# Recognizing a RelE/ParE family toxin with a helical minibinder

The target is a RelE/ParE family toxin from a type II toxin-antitoxin system, and its surface poses a problem of mixed chemistry. Aromatic and aliphatic side chains lie beside lysines, arginines and an aspartate, so a partner has to cover nonpolar surface while accommodating charges of both signs. All structures and outcomes described here are computed predictions of the interface, not measurements.

Target sequence: MIRSFANKQTKNVFLGIREKTVPDHLVTRARAKLDRINYAKELRDLNTPTGNRLERLVGVREERYSIRVSRGWRICFTWKDGDALNVDLNNHYK

Starting binder, 81 residues: QYPPEDLKAYEKQAKVYLKIAKKEVKNAKTEDEAFWAAAPVRNAFEAWLRKNGLGHLIPLMVGGGEFANNLKKYLDEFEAR

Predicted structure:
């Protein structure tokens, strides 16, 4: 279950609200991915669909992961005790 | 693009869920409570669309659509309080 977001942009996308920096066609897809994170019981649930490309981020002390939304867009989150924390939709992978 | 009957059903039910969201957001004590009051209502509307064979209209719930704009409006009004 999602417990926190990194920023207002990601919160708004979770509700389907338009964000200037996020193309509208990506809002629908990103929202569906955020829903999958919110309903995931275990981290392994996010291995499907395989297009998620679930990966653990290196160089951080917490268990931080990402899933792919589209080319250049990922959702990053910390996984702790069945919850997703500090959930962040970002465009770091151009 | 969408069949008129589908749009009519969408618009009717969207008003039902928006009325609920407005009330729940207005009654919230904090910004976080307002957000988590709105999120289940939005999810319930999406679930209703899927259950009623209207899943192809889910894209209308995002971006510049009436549903999303009203949710934004309710949350912005809360924040300005």
């Amino acid at each position: 279950m999602i417990r926190s977001f990194a920023n207002k942009q990601t919160k708004n996308v979770f509700l389907g609200i338009r964000e200037k920096t996020v193309p509208d066609h990506l809002v629908t897809r990103a929202r569906a991915k955020l829903d999958r994170i919110n309903y995931a019981k275990e981290l392994r649930d996010l291995n499907t669909p395989t297009g998620n490309r679930l990966e653990r981020l290196v160089g951080v002390r917490e268990e931080r992961y990402s899933i792919r939304v589209s080319r250049g867009w990922r959702i990053c989150f910390t996984w702790k005790d069945g919850d997703a924390l500090n959930v962040d939709l970002n465009n770091h992978y151009k | 693009q969408y069949p008129p009957e589908d749009l009519k059903a969408y618009e009717k039910q969207a008003k039902v869920y928006l009325k609920i969201a407005k009330k729940e957001v207005k009654n919230a004590k904090t910004e976080d409570e307002a957000f988590w009051a709105a999120a289940p209502v939005r999810n319930a509307f999406e679930a209703w669309l899927r259950k009623n064979g209207l899943g192809h209209l889910i894209p209308l719930m995002v971006g510049g659509g009436e549903f999303a704009n009203n949710l934004k409006k309710y949350l912005d009004e809360f924040e300005a309080r």

The binder lays its helix 2 across target F5, F14 and L15, while a following loop meets target G16 and helix 4 reaches target K8 and I17. Each mutant is made from the baseline, the best design so far, and compared with it. Edits always refer to the binder.

## 1. D32E

Binder D32, in helix 2, only grazes target K11. D32E renders the binder neither more nor less potent in predicted binding. The longer glutamate forms a salt bridge with K11, but an exposed ion pair competes with water and may yield little. The baseline is unchanged.

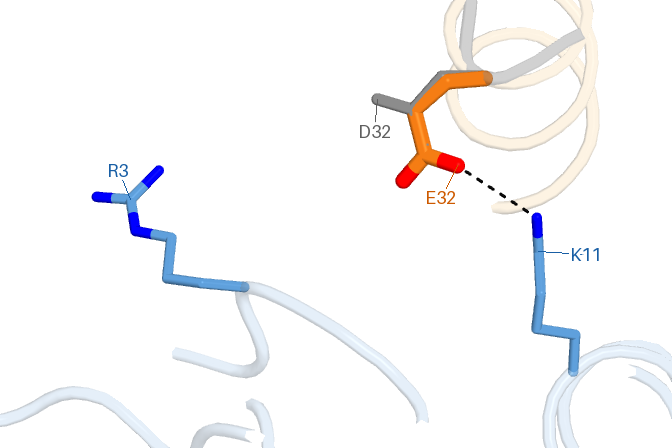
D32E near target R3 and K11, with the old side chain gray, the new one orange and target residues blue. Throughout, dashed lines are the polar contacts of just the one model drawn; some don't hold up in repeat predictions, and the text doesn't count them.

## 2. D32E, P59I and K72R

D32E returns with P59I, in helix 3, and K72R, in helix 4. The proline lightly touches target T28, and the lysine packs against target I17. With these edits in place, the binder is predicted to underperform the baseline by far, and no reliable bound arrangement emerges. Since D32E alone is neutral, suspicion falls on the other edits, which could disturb the local backbone or the fit against I17.

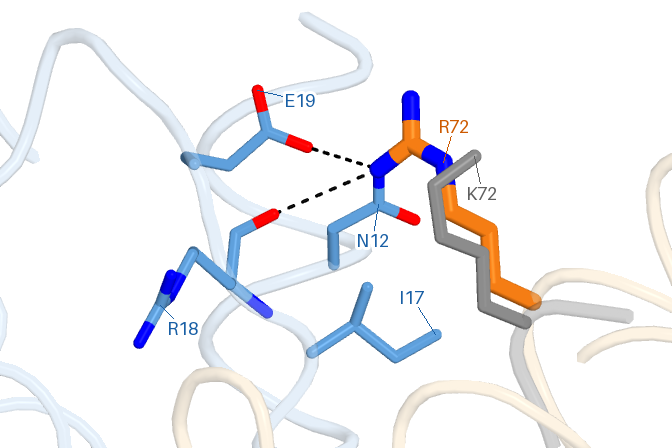
K72R near target N12, I17, R18 and E19.

## 3. R42E

Binder R42, in helix 2, hydrogen-bonds to the backbone of target L15 and lies against L15 and R31, despite sharing the latter's charge. On trying R42E, modelled binding drops sharply, and the complex can no longer be placed with confidence. An acid might seem a natural partner for R31, but glutamate is shorter and cannot donate a hydrogen bond to a backbone carbonyl. Those losses probably outweigh any electrostatic relief.

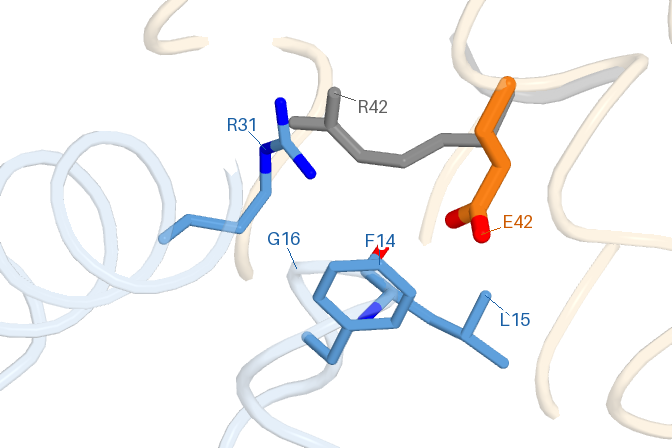
R42E, laid onto the earlier design's pose, near target F14, L15, G16 and R31.

## 4. E46L

Binder E46, one turn farther along, forms a salt bridge with target R31 and sits near target D35. E46L is predicted to be unfavorable for binding. Leucine merely brushes R31, while binder R42 moves its hydrogen bond to the target F14 backbone and pairs with D35. The likely cost is that R31 loses a polar partner.

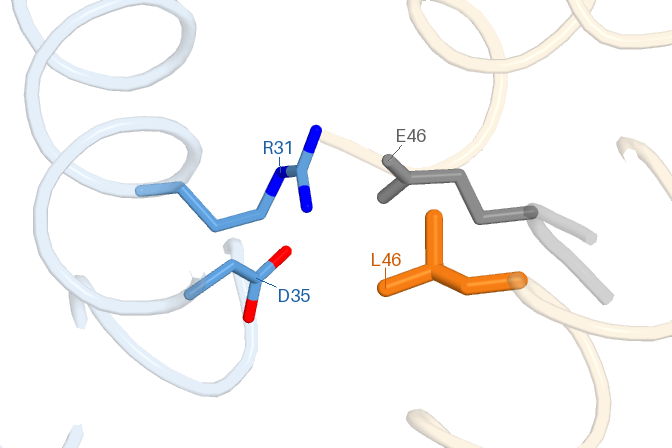
E46L beside target R31 and D35.

## 5. E11R and N43L

Binder E11, in helix 1, has no lasting target contact, whereas N43, in helix 2, hydrogen-bonds to target R31. Per the model, binding after E11R and N43L moves upward, and this mutant becomes the baseline.

Binder R11 stays clear of the target, and L43 lightly touches target D35, N38 and Y39. Binder A38 now packs on target L15, and R42 trades the L15 backbone for that of F14 while pairing with D35. Binder W36 and V62 lose contact with target F14 and G16, respectively. Helix 2 may be seated better, though neither edit can be credited alone.

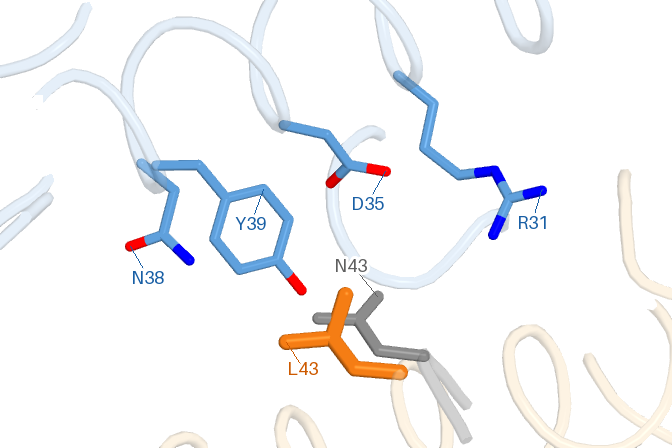
N43L near target R31, D35, N38 and Y39.

## 6. M61Q

Binder M61, in helix 3, skims target G16 and R31. M61Q renders the binder less potent in predicted binding. Glutamine makes the same faint contacts, and the backbone of binder G63 gains a hydrogen bond to target R18, but binder A38 leaves target L15. Methionine may support the neighboring packing better than a flexible amide does. The edit is dropped.

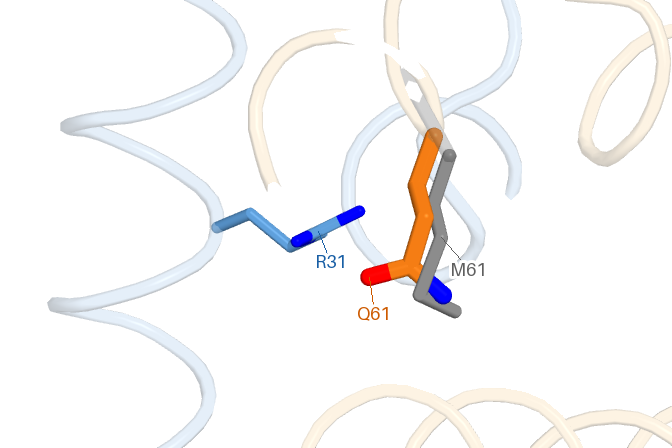
M61Q beside target R31.

## 7. G64H

Binder G64, in the loop, is only just in touch with target R18. With G64H in place, the binder matches the baseline in the prediction. Histidine packs against R18 and hydrogen-bonds to it, and binder V62 regains target G16. These added contacts bring no evident benefit, perhaps because ordering an exposed arginine has its own cost, and the baseline keeps glycine.

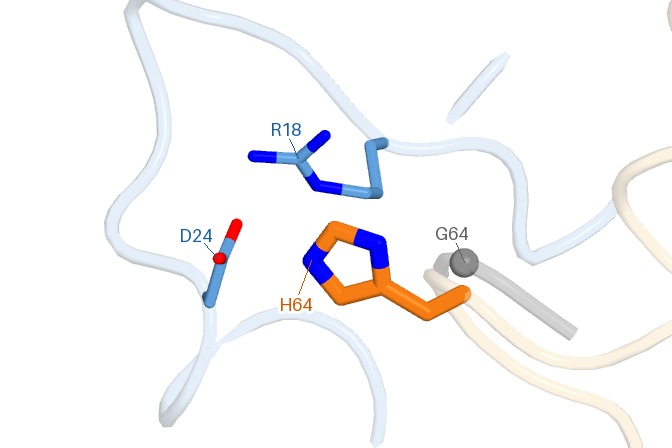
G64H near target R18 and D24.

## 8. F35W and L75V

Binder F35 rests on target F5, K11 and L15, while L75, in helix 4, grazes target L15 and I17. When F35W and L75V are tried together, modelled binding falls steeply, leaving no dependable pose. The larger indole may not fit where the phenyl ring does, and the shorter, branched valine may weaken helix 4. Either could be responsible.

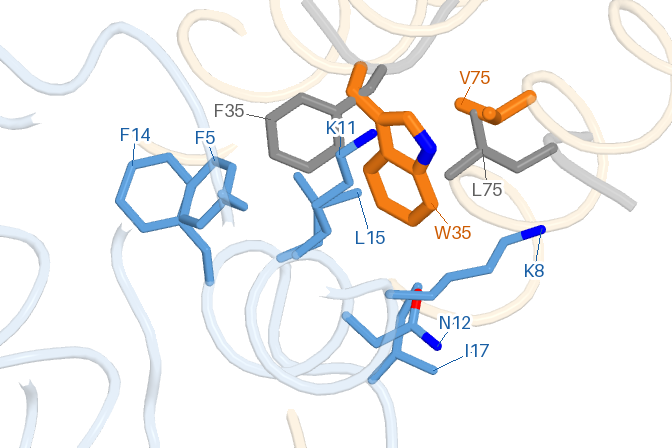
F35W and L75V near target F5, K8, K11, F14, L15 and I17.

## 9. R42Q, L71V and L75I

Binder R42 now links the target F14 backbone with D35, and the helix 4 leucines L71 and L75 lightly touch target L15 and I17. The combination of R42Q, L71V and L75I is predicted to be highly unfavorable for binding, and no convincing complex forms. Glutamine cannot supply the salt bridge, and β-branched residues generally suit a helix less well than leucine. Their shares of the loss cannot be separated.

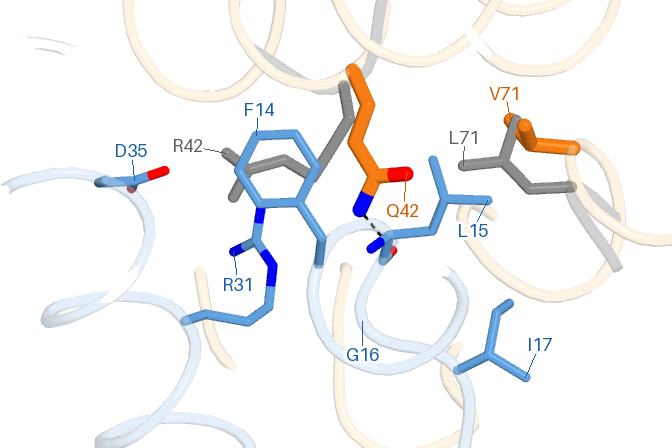
R42Q and L71V near target F14, L15, I17, R31 and D35.

## 10. A14M

Binder A14, in helix 1, makes no steady contact with the target. Per the model, binding after A14M moves upward, giving a new baseline. Methionine does not reach the target either, yet binder L43 now packs on target F14 and V62 on target G16. The effect is presumably indirect, perhaps through packing within the binder that adjusts its binding face.

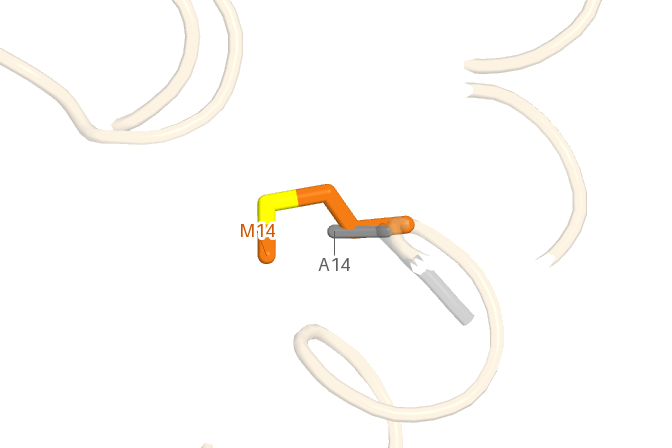
A14M, with no target residue close enough to be drawn.

## 11. D32E, P40K and K51Q

In this baseline, binder D32 forms a salt bridge with target K11, while P40 and K51, also in helix 2, have no regular target partner. Together, D32E, P40K and K51Q render the binder more potent in predicted binding, and all three are carried forward.

Binder E32 only brushes target R3 and K11, and K40 and Q51 remain out of contact, but W36 recovers its packing on target F14. Removing a mid-helix proline could regularize helix 2, although P40K is not tested alone.

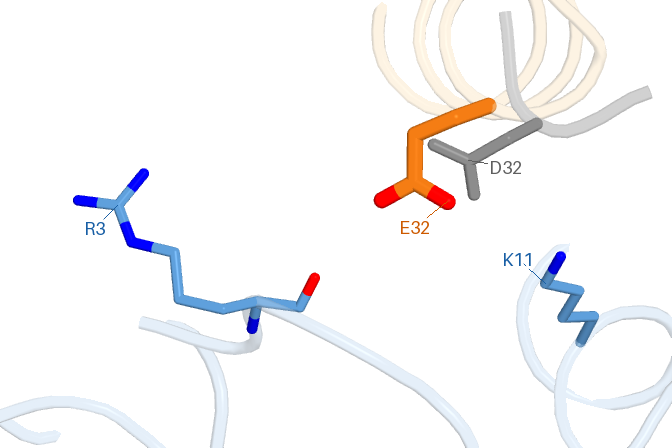
D32E beside target R3 and K11.

## 12. A39E and G63R

Binder A39 packs against target F14, and G63 makes a backbone-to-backbone hydrogen bond with target G16. With A39E and G63R in place, the binder is expected to underperform the baseline severely, and its position on the target becomes uncertain. Plausible causes are a carboxylate pressed against an aromatic face and a bulky cation introduced near target R18.

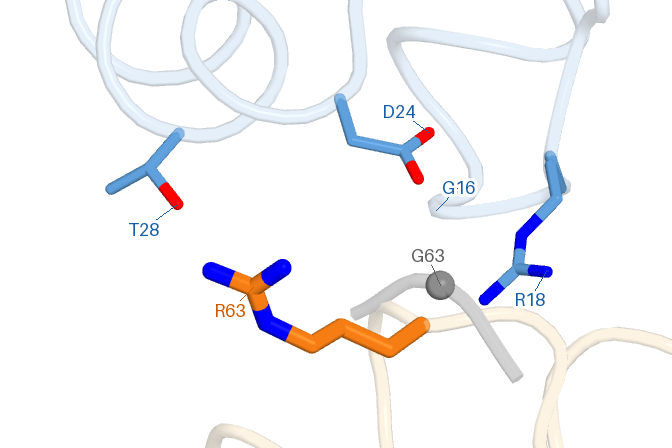
G63R near target G16, R18, D24 and T28.

## 13. F35V, A39I and R42V

Binder F35, A39 and R42 run along helix 2, covering target F5, F14 and L15, with R42 adding polar links. On trying F35V, A39I and R42V, modelled binding drops a long way. Binder I39 reaches all three nonpolar residues, but V35 keeps only target K11 and V42 only L15. Binder W36 and A38 also lose packing. Extra bulk at 39 apparently cannot make up for the missing ring and the arginine's polar bonds.

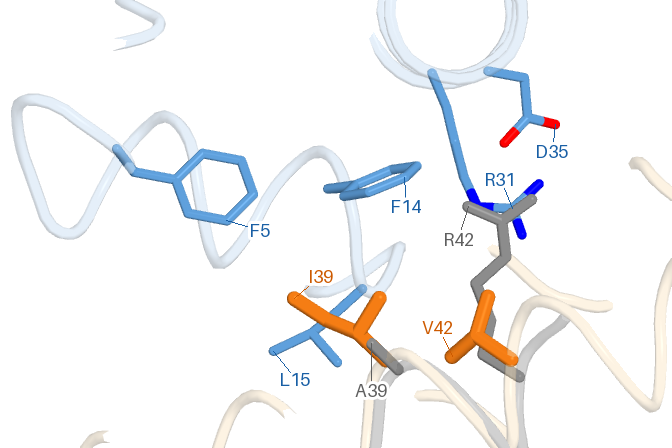
R42V and A39I near target F5, F14, L15, R31 and D35.

## 14. R42K and M61H

Binder R42 bonds to the target F14 backbone and D35, while M61 grazes target G16 and R31. R42K with M61H is predicted to be neutral for binding, so the baseline stands.

Lysine keeps the F14 hydrogen bond and packs on target F14, L15 and R31, without the D35 salt bridge. Binder H61 makes a backbone hydrogen bond to R31, and the loop gains contacts as helix 2 sheds some. A long cationic donor seems adequate at 42, although M61H may be compensating.

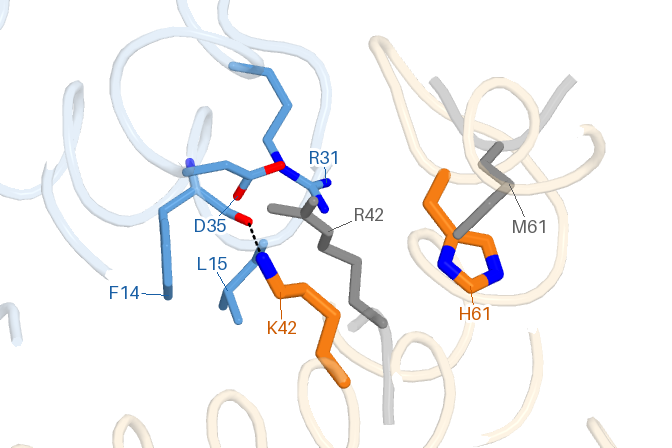
R42K and M61H near target F14, L15, R31 and D35.

## 15. E32R and R42Y

Binder E32 lightly touches target R3 and K11, and R42 retains its links to target F14 and D35. Per the model, binding after E32R and R42Y moves downward. Binder R32 hydrogen-bonds to the target R3 backbone, and binder E31 pairs with K11. Tyrosine packs on target L15 and R31 and hydrogen-bonds to R31, but engages neither the F14 backbone nor D35. That exchange may explain the decline, though the charge reversal at 32 could contribute.

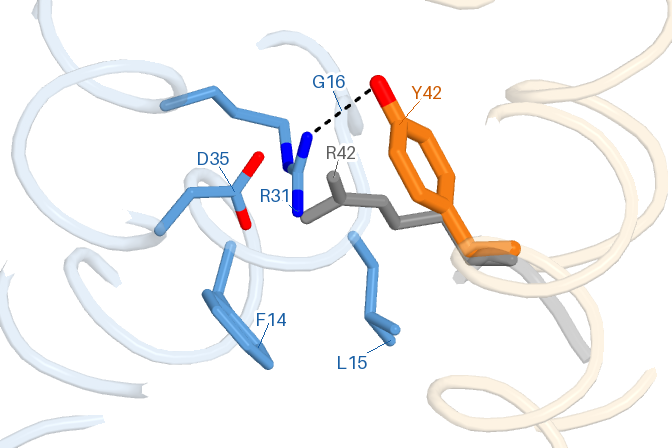
R42Y near target F14, L15, G16, R31 and D35.

## 16. E46Q and D76E

Binder E46 pairs with target R31 close to the like-charged D35, while D76, in helix 4, has no persistent target contact. E46Q and D76E leave the binder neither more nor less potent in predicted binding, and are not retained. Glutamine hydrogen-bonds to both R31 and D35, and E76 stays out of contact. Set beside E46L, this suggests that position 46 needs polarity more than charge.

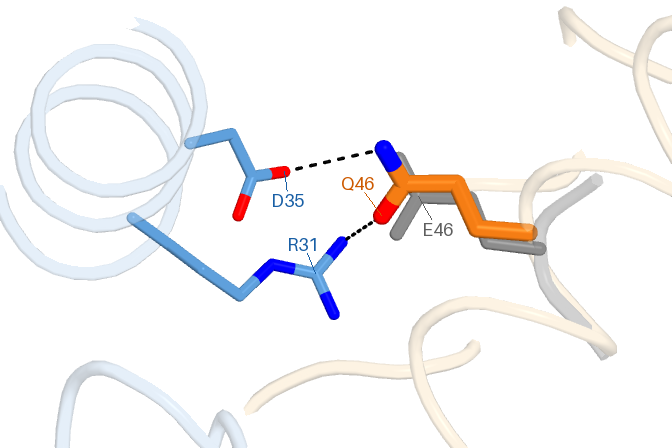
E46Q beside target R31 and D35.

## 17. A39R and R42A

These edits move the arginine one helical turn, from binder position 42 to 39, where alanine packs on target F14. With A39R and R42A in place, the binder is predicted to fall far short of the baseline. Binder R39 takes over the bonds to the target F14 backbone and D35, but A42 scarcely touches target R31, and W36 loses target I2 and F5. Making the same polar links from another position probably displaces the aromatic packing.

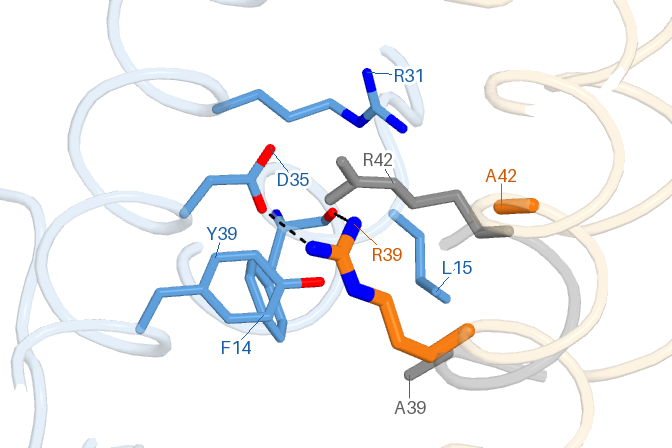
A39R and R42A near target F14, L15, R31, D35 and Y39.

## 18. G63N

Binder G63 holds target G16 through a hydrogen bond between their backbones. When G63N is tried, modelled binding holds steady, and the baseline is kept. Binder N63 preserves that bond, adds hydrogen bonds to target R18 and the D24 backbone, and packs on D24 and V27. Asparagine often adopts glycine-like backbone angles, which may explain why it is tolerated, but its extra contacts give no clear gain.

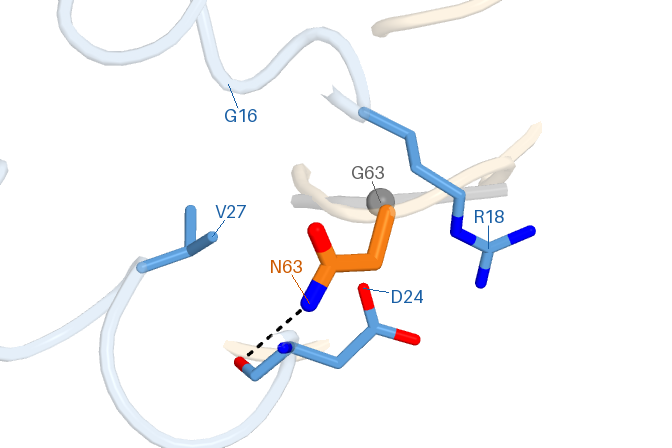
G63N near target G16, R18, D24 and V27.

## 19. A39P, I58L and V62L

Binder A39 lies on target F14, I58 in helix 3 brushes target R31, and V62 packs against target G16, V27 and R31. A39P, I58L and V62L are together predicted to be strongly unfavorable for binding. Proline touches target F14 and L15, but L58 loses contact, L62 packs only on target T28, and binder R42 slips off L15. A distorted helix 2 and a poorly seated loop are both possible causes.

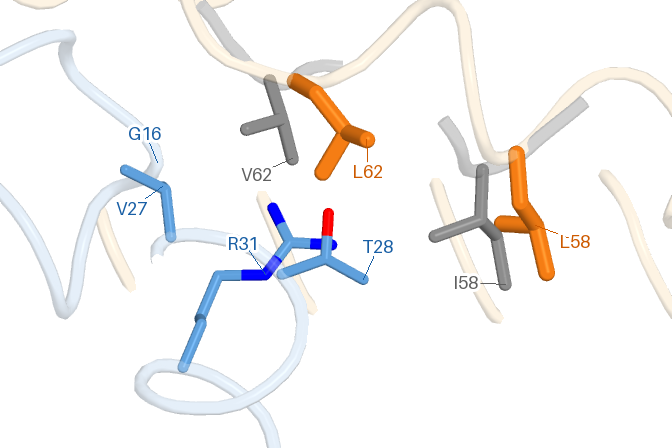
V62L and I58L near target G16, V27, T28 and R31.

## The resulting design

The best design is mutant 11, which carries E11R, A14M, D32E, P40K, N43L and K51Q. It has a confidently modelled interface and is predicted to bind far better than the starting binder.

Final sequence: QYPPEDLKAYRKQMKVYLKIAKKEVKNAKTEEEAFWAAAKVRLAFEAWLRQNGLGHLIPLMVGGGEFANNLKKYLDEFEAR

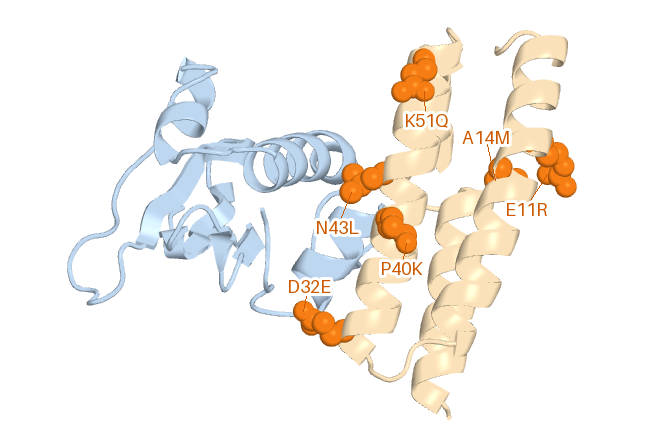
The final complex, with the target pale blue, the binder pale orange and side chains that differ from the start as orange spheres.

## What this target asks of a binder

The predictions favor a helix that presents aromatic side chains at binder positions 35 and 36 and small ones at 38 and 39, covering target I2, F5, F14 and L15. Position 42 is best served by a long cationic donor that reaches the target F14 backbone: arginine, or possibly lysine. Position 46 calls for a polar partner for target R31, with glutamate and glutamine apparently both suitable.

Around this center, the favored design has valine at 62 against target V27, and a backbone at 63 that bonds to target G16. Binder K72 lies on target I17, and E79 pairs with target K8, though neither is probed alone.

The predictions argue against an acid at 42, leucine at 46 and glutamine at 61. Mutants that replace F35 or A39, shorten the helix 4 leucines or move the arginine also fare badly, although always with several edits at once. Additional polar contacts at the rim bring little, while the predicted gains come from edits with slight or no direct contact, which probably help the binder present the side chains it already has.